Designing an antibody Fv against the ribosome-associated translation inhibitor RaiA

This site on RaiA asks a binder to handle charge and grease side by side. One helix presents a row of aspartates with arginines close by, while the neighbouring loops and a second helix offer aromatic rings, prolines and exposed backbone. Charged and polar groups that lose their water need new partners, and the nonpolar surface needs side chains that fit it.

The target is RaiA from a Marinimicrobia bacterium, possibly a single domain of the protein: MNINFTARHFRAPDDLRDYAKDAVVRFEKHFDRIDQCEIVMLHENSVFMTEINLHIPQHDLYAKSSSPNGFKSIQGCIDKISSQIVKIVDQWKKHR

The starting Fv is: VH: EVQLQQSGAELVKPGASVKLSCTASGFTSLNRFVHWVKQRPEKGLEWIGRIKLKTREAKYDPKFQDKATITADTSSNTAYLQLSSLTSEDTAVYYCAGLHDMYLGYWGQGTTLTVSS VL: DIQMTQSPASLSASVGETVTITCRASGNVINSVAWYQQKQGKSPQLLVYNANLRFDGVPSRFSGSGSGTQYSLKINSLQPEDFGSYYCQHTGETQRTFGGGTKLEIK

The predicted pose of the binder on its target:
Amino acid sequence: MNINFTARHFRAPDDLRDYAKDAVVRFEKHFDRIDQCEIVMLHENSVFMTEINLHIPQHDLYAKSSSPNGFKSIQGCIDKISSQIVKIVDQWKKHR
Amino acid sequence: EVQLQQSGAELVKPGASVKLSCTASGFTSLNRFVHWVKQRPEKGLEWIGRIKLKTREAKYDPKFQDKATITADTSSNTAYLQLSSLTSEDTAVYYCAGLHDMYLGYWGQGTTLTVSS
Amino acid sequence: DIQMTQSPASLSASVGETVTITCRASGNVINSVAWYQQKQGKSPQLLVYNANLRFDGVPSRFSGSGSGTQYSLKINSLQPEDFGSYYCQHTGETQRTFGGGTKLEIK
Repeated sequence: MNINFTARHFRAPDDLRDYAKDAVVRFEKHFDRIDQCEIVMLHENSVFMTEINLHIPQHDLYAKSSSPNGFKSIQGCIDKISSQIVKIVDQWKKHR
Repeated sequence: EVQLQQSGAELVKPGASVKLSCTASGFTSLNRFVHWVKQRPEKGLEWIGRIKLKTREAKYDPKFQDKATITADTSSNTAYLQLSSLTSEDTAVYYCAGLHDMYLGYWGQGTTLTVSS
Repeated sequence: DIQMTQSPASLSASVGETVTITCRASGNVINSVAWYQQKQGKSPQLLVYNANLRFDGVPSRFSGSGSGTQYSLKINSLQPEDFGSYYCQHTGETQRTFGGGTKLEIK
């Protein structure tokens, strides 16, 4: 999986970058192949906004989350993408 | 709340090694990193490195890469700073610190290391 | 590789005065600057992060400002408990670099 992390209007320390990358790598347990994951963080008006695009065959998953805490804005996106994954897995079970 | 408790003061001879400890409590799963900072009166504060408690992956300031080894016990939320080939320049107070967001918001009480013949 | 040049190295002021401590970065740090207070014999404490955000419990008389390479910590209406050492810090991608410190003494 290719992971791209972009920070806008702040310098993202390795602690934050590593947290984000480790969190998205965990999505690989649900799919045979993930093509790409794009993580964009923007700091504006004392708020961090994180966007995550997860590109897998036949699916593009997207989440956006904001928080005054950079780690919490990432986790919000992770939670939303995880919920979308649960829905995909549940549809697979229904169509068996 | 995040709290960091450090091991007691150490008096050691030149050439020896020492291992300092820092036990964290109150961490959320979001920011389980421990940073180490050196303070000598004439040099102020110097960042040594940090460790990610979950993976035990450490990163260092290049100035300390041959002096310091940072390790961890993930199950006890304890980080360690090992200093080798001690000299008088290693005499300092050593702090561990945890993150508030991306910054060092929570500090241990410090461990005084004295290297003396 | 960012260096933080802090000035002044020492400063004397009276209770009720306003003081400003400055920190110059050797390159653009994009507001990734923190300020710490260290009282005699105590651990450092975070005051300000992201250049201008106060940490929890920090009095409003402390304020951070700046952009690019120039950053400042302002302390309005000094109190007796404000004397001690102050440090700026840059948070880079890997490294964290402290300024040389400012010792604030009360007249």

All structures and outcomes here are computed predictions, and no affinity has been measured. Binder residues are marked HC (heavy chain) or LC (light chain) and numbered sequentially along each chain, not by an antibody scheme. Unmarked residues belong to the target. Each mutant is built on and compared with the template, the best design up to that point.

The first mutant is HC D101V/LC R96V. HC D101 lies against N69 and hydrogen-bonds to the backbone of G70, while LC R96 forms a salt bridge with D15. Predicted binding is greatly reduced, and the starting design remains the template. The model cannot place this mutant reliably on the target. Valine can make neither polar interaction, which may explain the loss, but the two mutations cannot be judged separately.

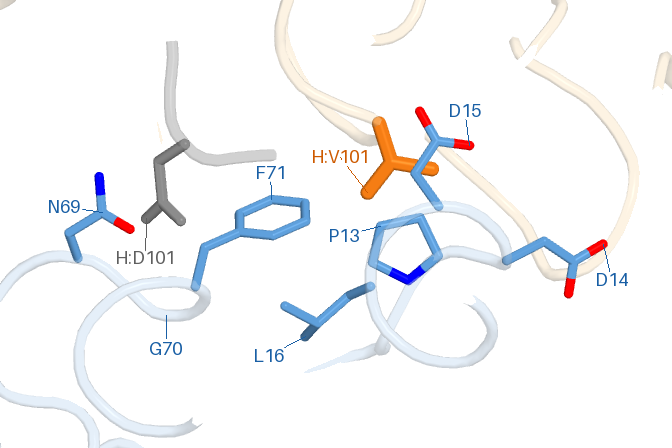
HC D101V laid onto the template's pose near N69, G70 and F71, with the old side chain in gray, the new one in orange and target residues in blue. Throughout, dashed lines are the polar contacts of just the one model drawn; some don't hold up in repeat predictions, and the text doesn't count them.

LC S32Q lengthens a CDR-L1 residue that hydrogen-bonds to the backbone of R11. The mutation is predicted to be helpful and enters the template. Glutamine keeps the bond, and LC E93 now also rests against R11, although the contacts of HC M102 with L16, LC I30 with H9 and LC N50 with H43 drop out. The longer neutral side chain may let the light chain settle more comfortably around R11.

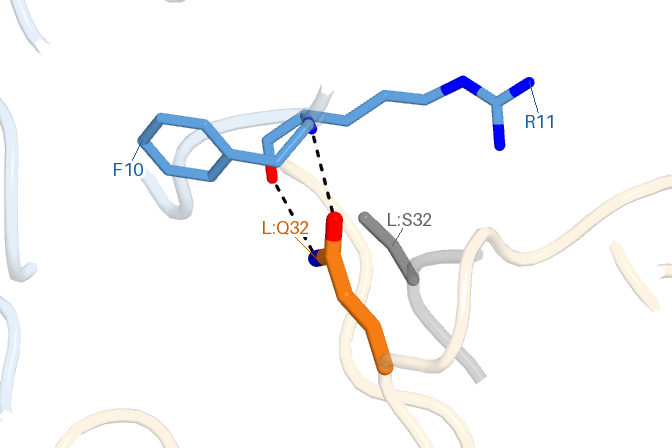
LC S32Q beside F10 and R11.

HC N31Y/L99S alters two neighbours of F71, of which HC L99 also touches D15. By the model, this mutant is far less likely to bind, and it is discarded. The tyrosine still meets F71, but the serine has no stable contact. LC N52 gains a hydrogen bond to S46, while the HC H35 bond to D15 and the HC R50 salt bridge with D18 are lost. Removing the leucine plausibly loosens the centre of the interface, though the tyrosine could also be responsible.

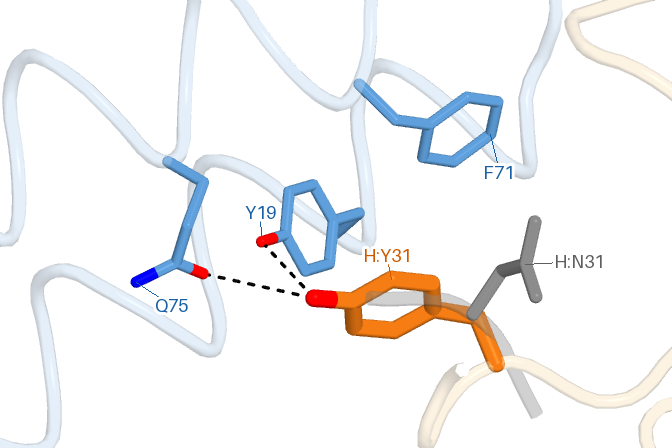
HC N31Y with Y19, F71 and Q75.

In HC K52R/LC Q32K, the heavy-chain lysine being replaced pairs with D22, and the glutamine bonds to the R11 backbone. The pair is predicted to be very harmful, so the template stays. No trustworthy pose emerges. A new positive charge near R11 could be repelled, or the larger arginine could crowd CDR-H2, and this mutant does not distinguish the two.

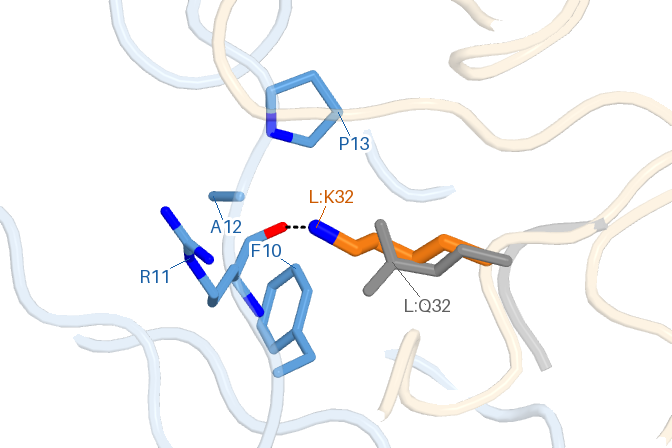
LC Q32K with F10, R11, A12 and P13.

LC Q32W changes that same partner of the R11 backbone on its own. Predicted binding falls sharply, and glutamine is retained. Again the model finds no dependable docked arrangement. A rigid indole is probably too bulky for a place where serine and glutamine can each make a hydrogen bond.

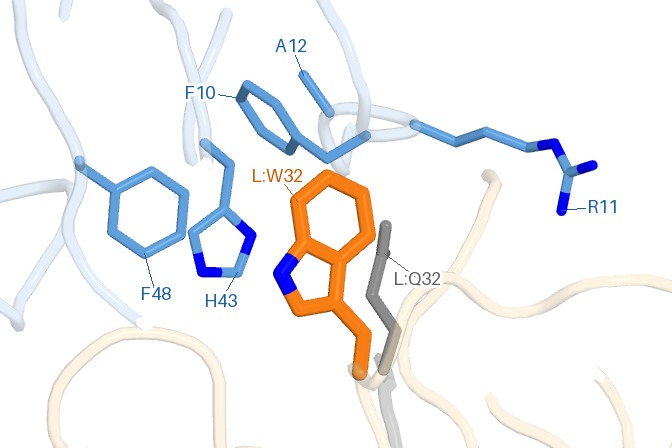
LC Q32W laid onto the template's pose, with F10, R11, A12, H43 and F48.

Next is HC K54R/D101N. HC K54 sits near the like charge of R26, and HC D101 contacts N69 and the G70 backbone. Predicted binding is improved, and both mutations are carried forward. The arginine remains close to R26 but forms a salt bridge with D22, and HC K52 now bonds to the backbone of D18. The asparagine keeps the aspartate's contacts and adds a hydrogen bond to the backbone of P68, probably because an amide can donate to a carbonyl where a carboxylate cannot. Either mutation, or both, could account for the gain.

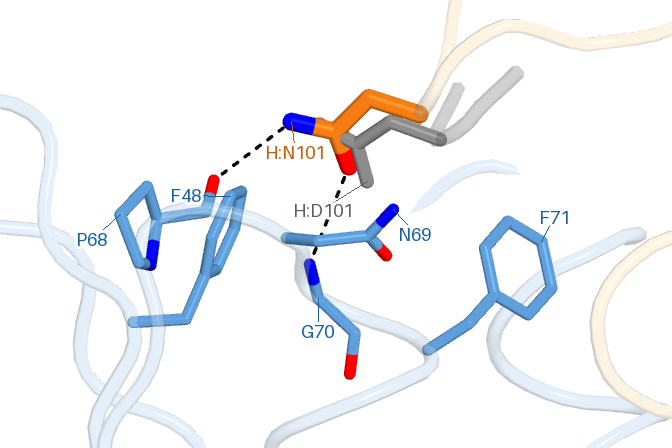
HC D101N with F48, P68, N69, G70 and F71.

LC R96N replaces the CDR-L3 arginine that pairs with D15. It is predicted to be harmful and is not kept. Asparagine makes no lasting contact with the target. It seems too short to occupy the arginine's space, so nothing makes up for the lost salt bridge.

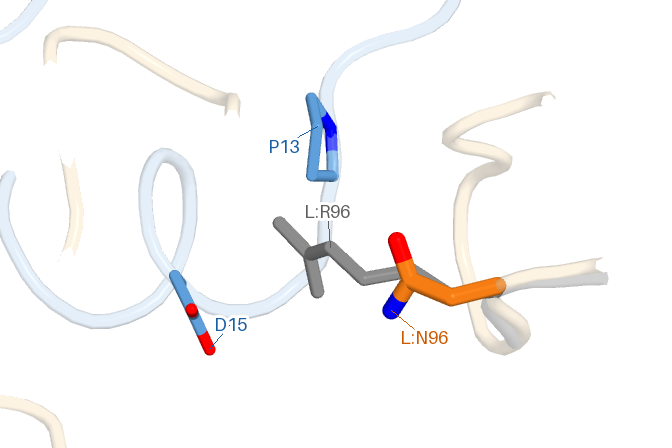
LC R96N near P13 and D15.

HC F33A/M102Y changes a phenylalanine that lies against D15 and F71 and a methionine nestled among F10, P13 and F48. The model makes this mutant much less likely to bind, leaving the template as it is. Tyrosine keeps the methionine's partners and reaches L16, but alanine loses touch with the target. HC R50 and LC T94 gain bonds to D14, while HC H35 lets go of D15, and HC R50 and HC K52 of D18. A cavity left by the phenylalanine, or a shift forced by the tyrosine, could have disturbed this network.

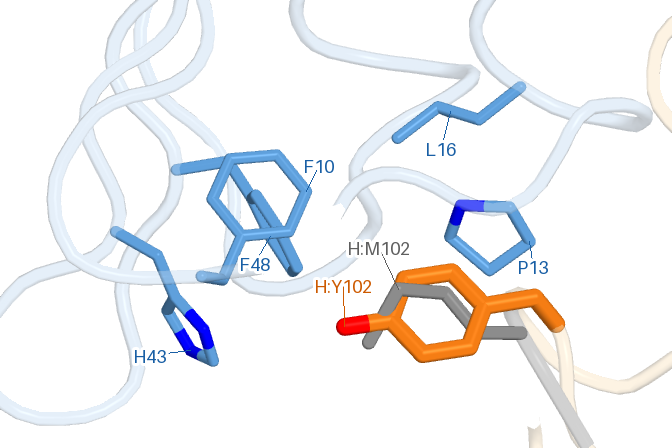
HC M102Y among F10, P13, L16, H43 and F48.

LC I30L swaps an isoleucine resting on F10 and R11 for its isomer. Predicted binding is essentially unchanged, and the template keeps isoleucine. Leucine touches the same residues, which suggests that the position of the branch matters little here.

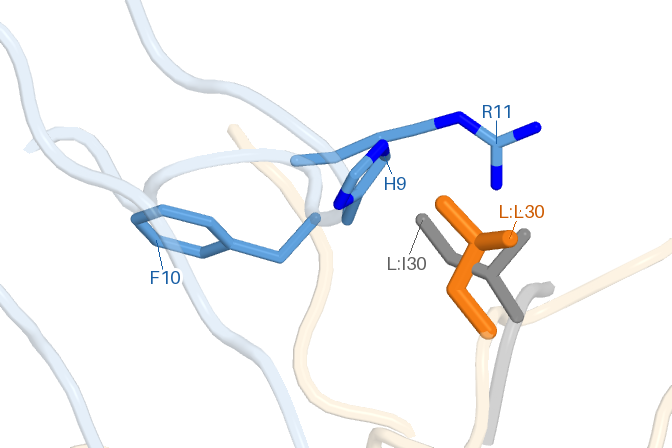
LC I30L with H9, F10 and R11.

HC K52S shortens the lysine that hydrogen-bonds to the D18 backbone in the current template. This mutant is more likely to bind, by the model, and becomes the template. Serine has no persistent target contact, so the contacts do not explain the gain. With HC R54 already pairing with D22, a second long, positive side chain may cost more in crowding and lost water than it returns.

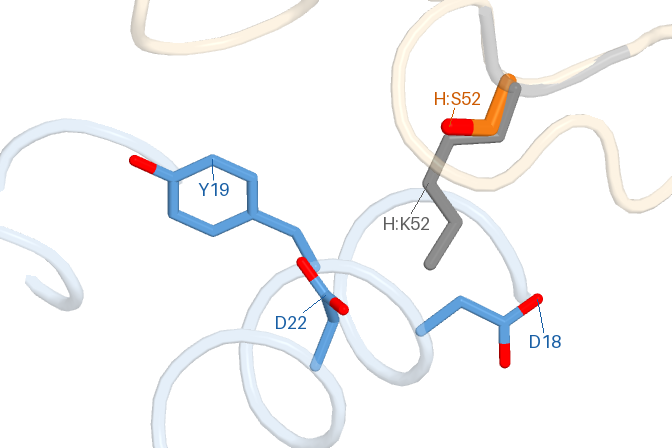
HC K52S near D18, Y19 and D22.

LC I30L comes up again on this new template, where the isoleucine still lies on F10 and R11. The mutation is predicted to be harmless but is not adopted. Leucine once more reproduces the contacts, as might be expected from a side chain of equal size.

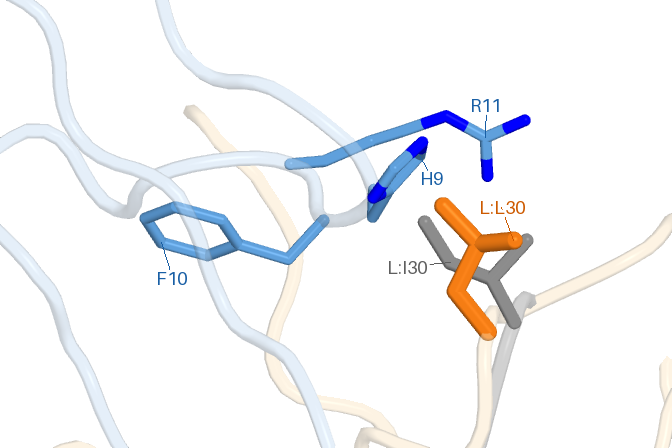
LC I30L on the HC K52S template, with H9, F10 and R11.

LC V29I enlarges a residue that only grazes R11. Predicted binding stays about the same, and valine remains. Isoleucine is just as marginal a contact, so its extra carbon apparently adds little to the interface.

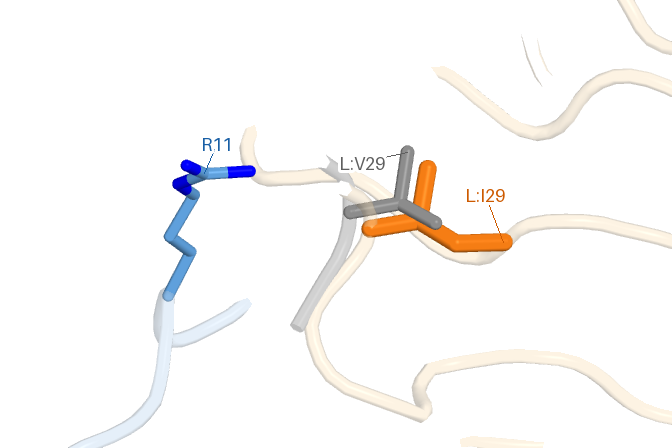
LC V29I near R11.

LC R96W puts an aromatic ring in place of the arginine paired with D15. By the model, the mutant is about as likely to bind as the template, which keeps its arginine. Tryptophan just brushes P13 and D15. HC R50 also loses its salt bridge with D15, while HC L30 gains contact with Y19. The charge at LC 96 therefore looks dispensable, perhaps because tryptophan fills space that asparagine leaves empty.

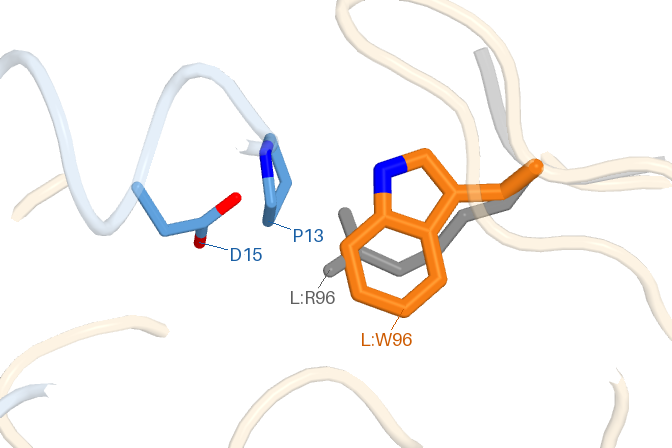
LC R96W near P13 and D15.

LC V33L changes a residue with no regular target contact. It is predicted to be harmless, and the template is left alone. Leucine also stays clear of the target, which probably explains the lack of effect.

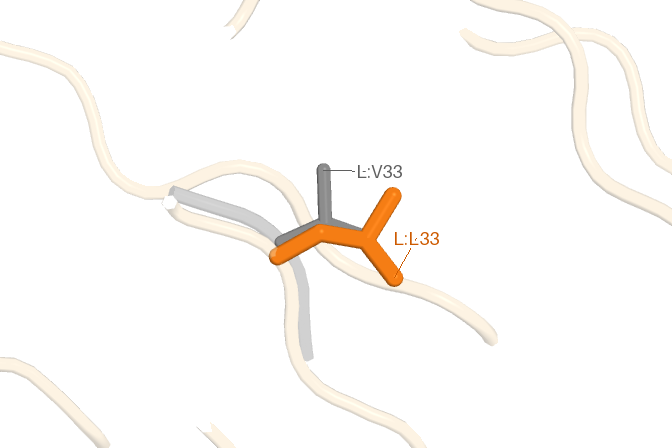
LC V33L, with no target residue close enough to be drawn.

LC T94I replaces a threonine that lightly touches D14. Predicted binding is roughly unchanged, and threonine stays. Isoleucine sits more fully against D14, but HC K59 loses a salt bridge with D18. The changes may offset each other, and a hydrocarbon has little to offer a carboxylate.

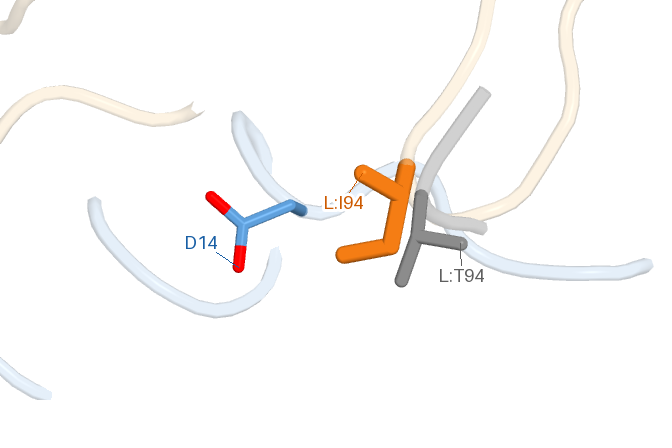
LC T94I beside D14.

The best design overall carries HC K52S/K54R/D101N and LC S32Q. Its predicted binding is greatly improved over the start, and the model is confident of its interface.

Its sequence is: VH: EVQLQQSGAELVKPGASVKLSCTASGFTSLNRFVHWVKQRPEKGLEWIGRISLRTREAKYDPKFQDKATITADTSSNTAYLQLSSLTSEDTAVYYCAGLHNMYLGYWGQGTTLTVSS VL: DIQMTQSPASLSASVGETVTITCRASGNVINQVAWYQQKQGKSPQLLVYNANLRFDGVPSRFSGSGSGTQYSLKINSLQPEDFGSYYCQHTGETQRTFGGGTKLEIK

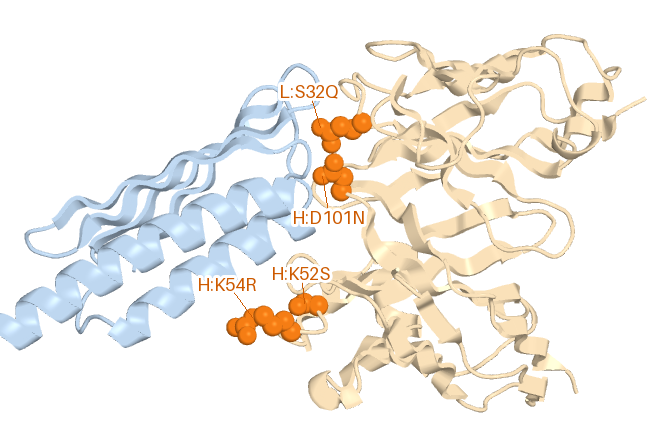
The final complex, with the target in pale blue, the binder in pale orange and the side chains that differ from the start as orange spheres.

The predictions favor a binder that meets the acidic helix with well-placed basic and polar groups: HC R50 at D15 and D18, HC K59 at D14 and D18, HC R54 at D22 and HC H35 at D15, with LC E93 answering R17. More positive charge is not always better, since serine is preferred to lysine at HC 52. At LC 96, arginine or tryptophan serves, while the shorter asparagine is disfavored.

Exposed target backbone appears to suit neutral amides, with glutamine at LC 32 for R11 and asparagine at HC 101 for P68 and G70, though the latter is only tested alongside HC K54R. Nonpolar packing comes from HC L30, HC F33 and HC L99 around F71, and from HC M102 among F10, P13, L16 and F48. The predictions argue against tryptophan at LC 32 and, from paired mutations only, against lysine there, shrinking HC F33 or HC L99, or putting valine at HC 101 and LC 96. The aliphatic swaps tried at LC 29, 30, 33 and 94 are tolerated but bring no predicted gain.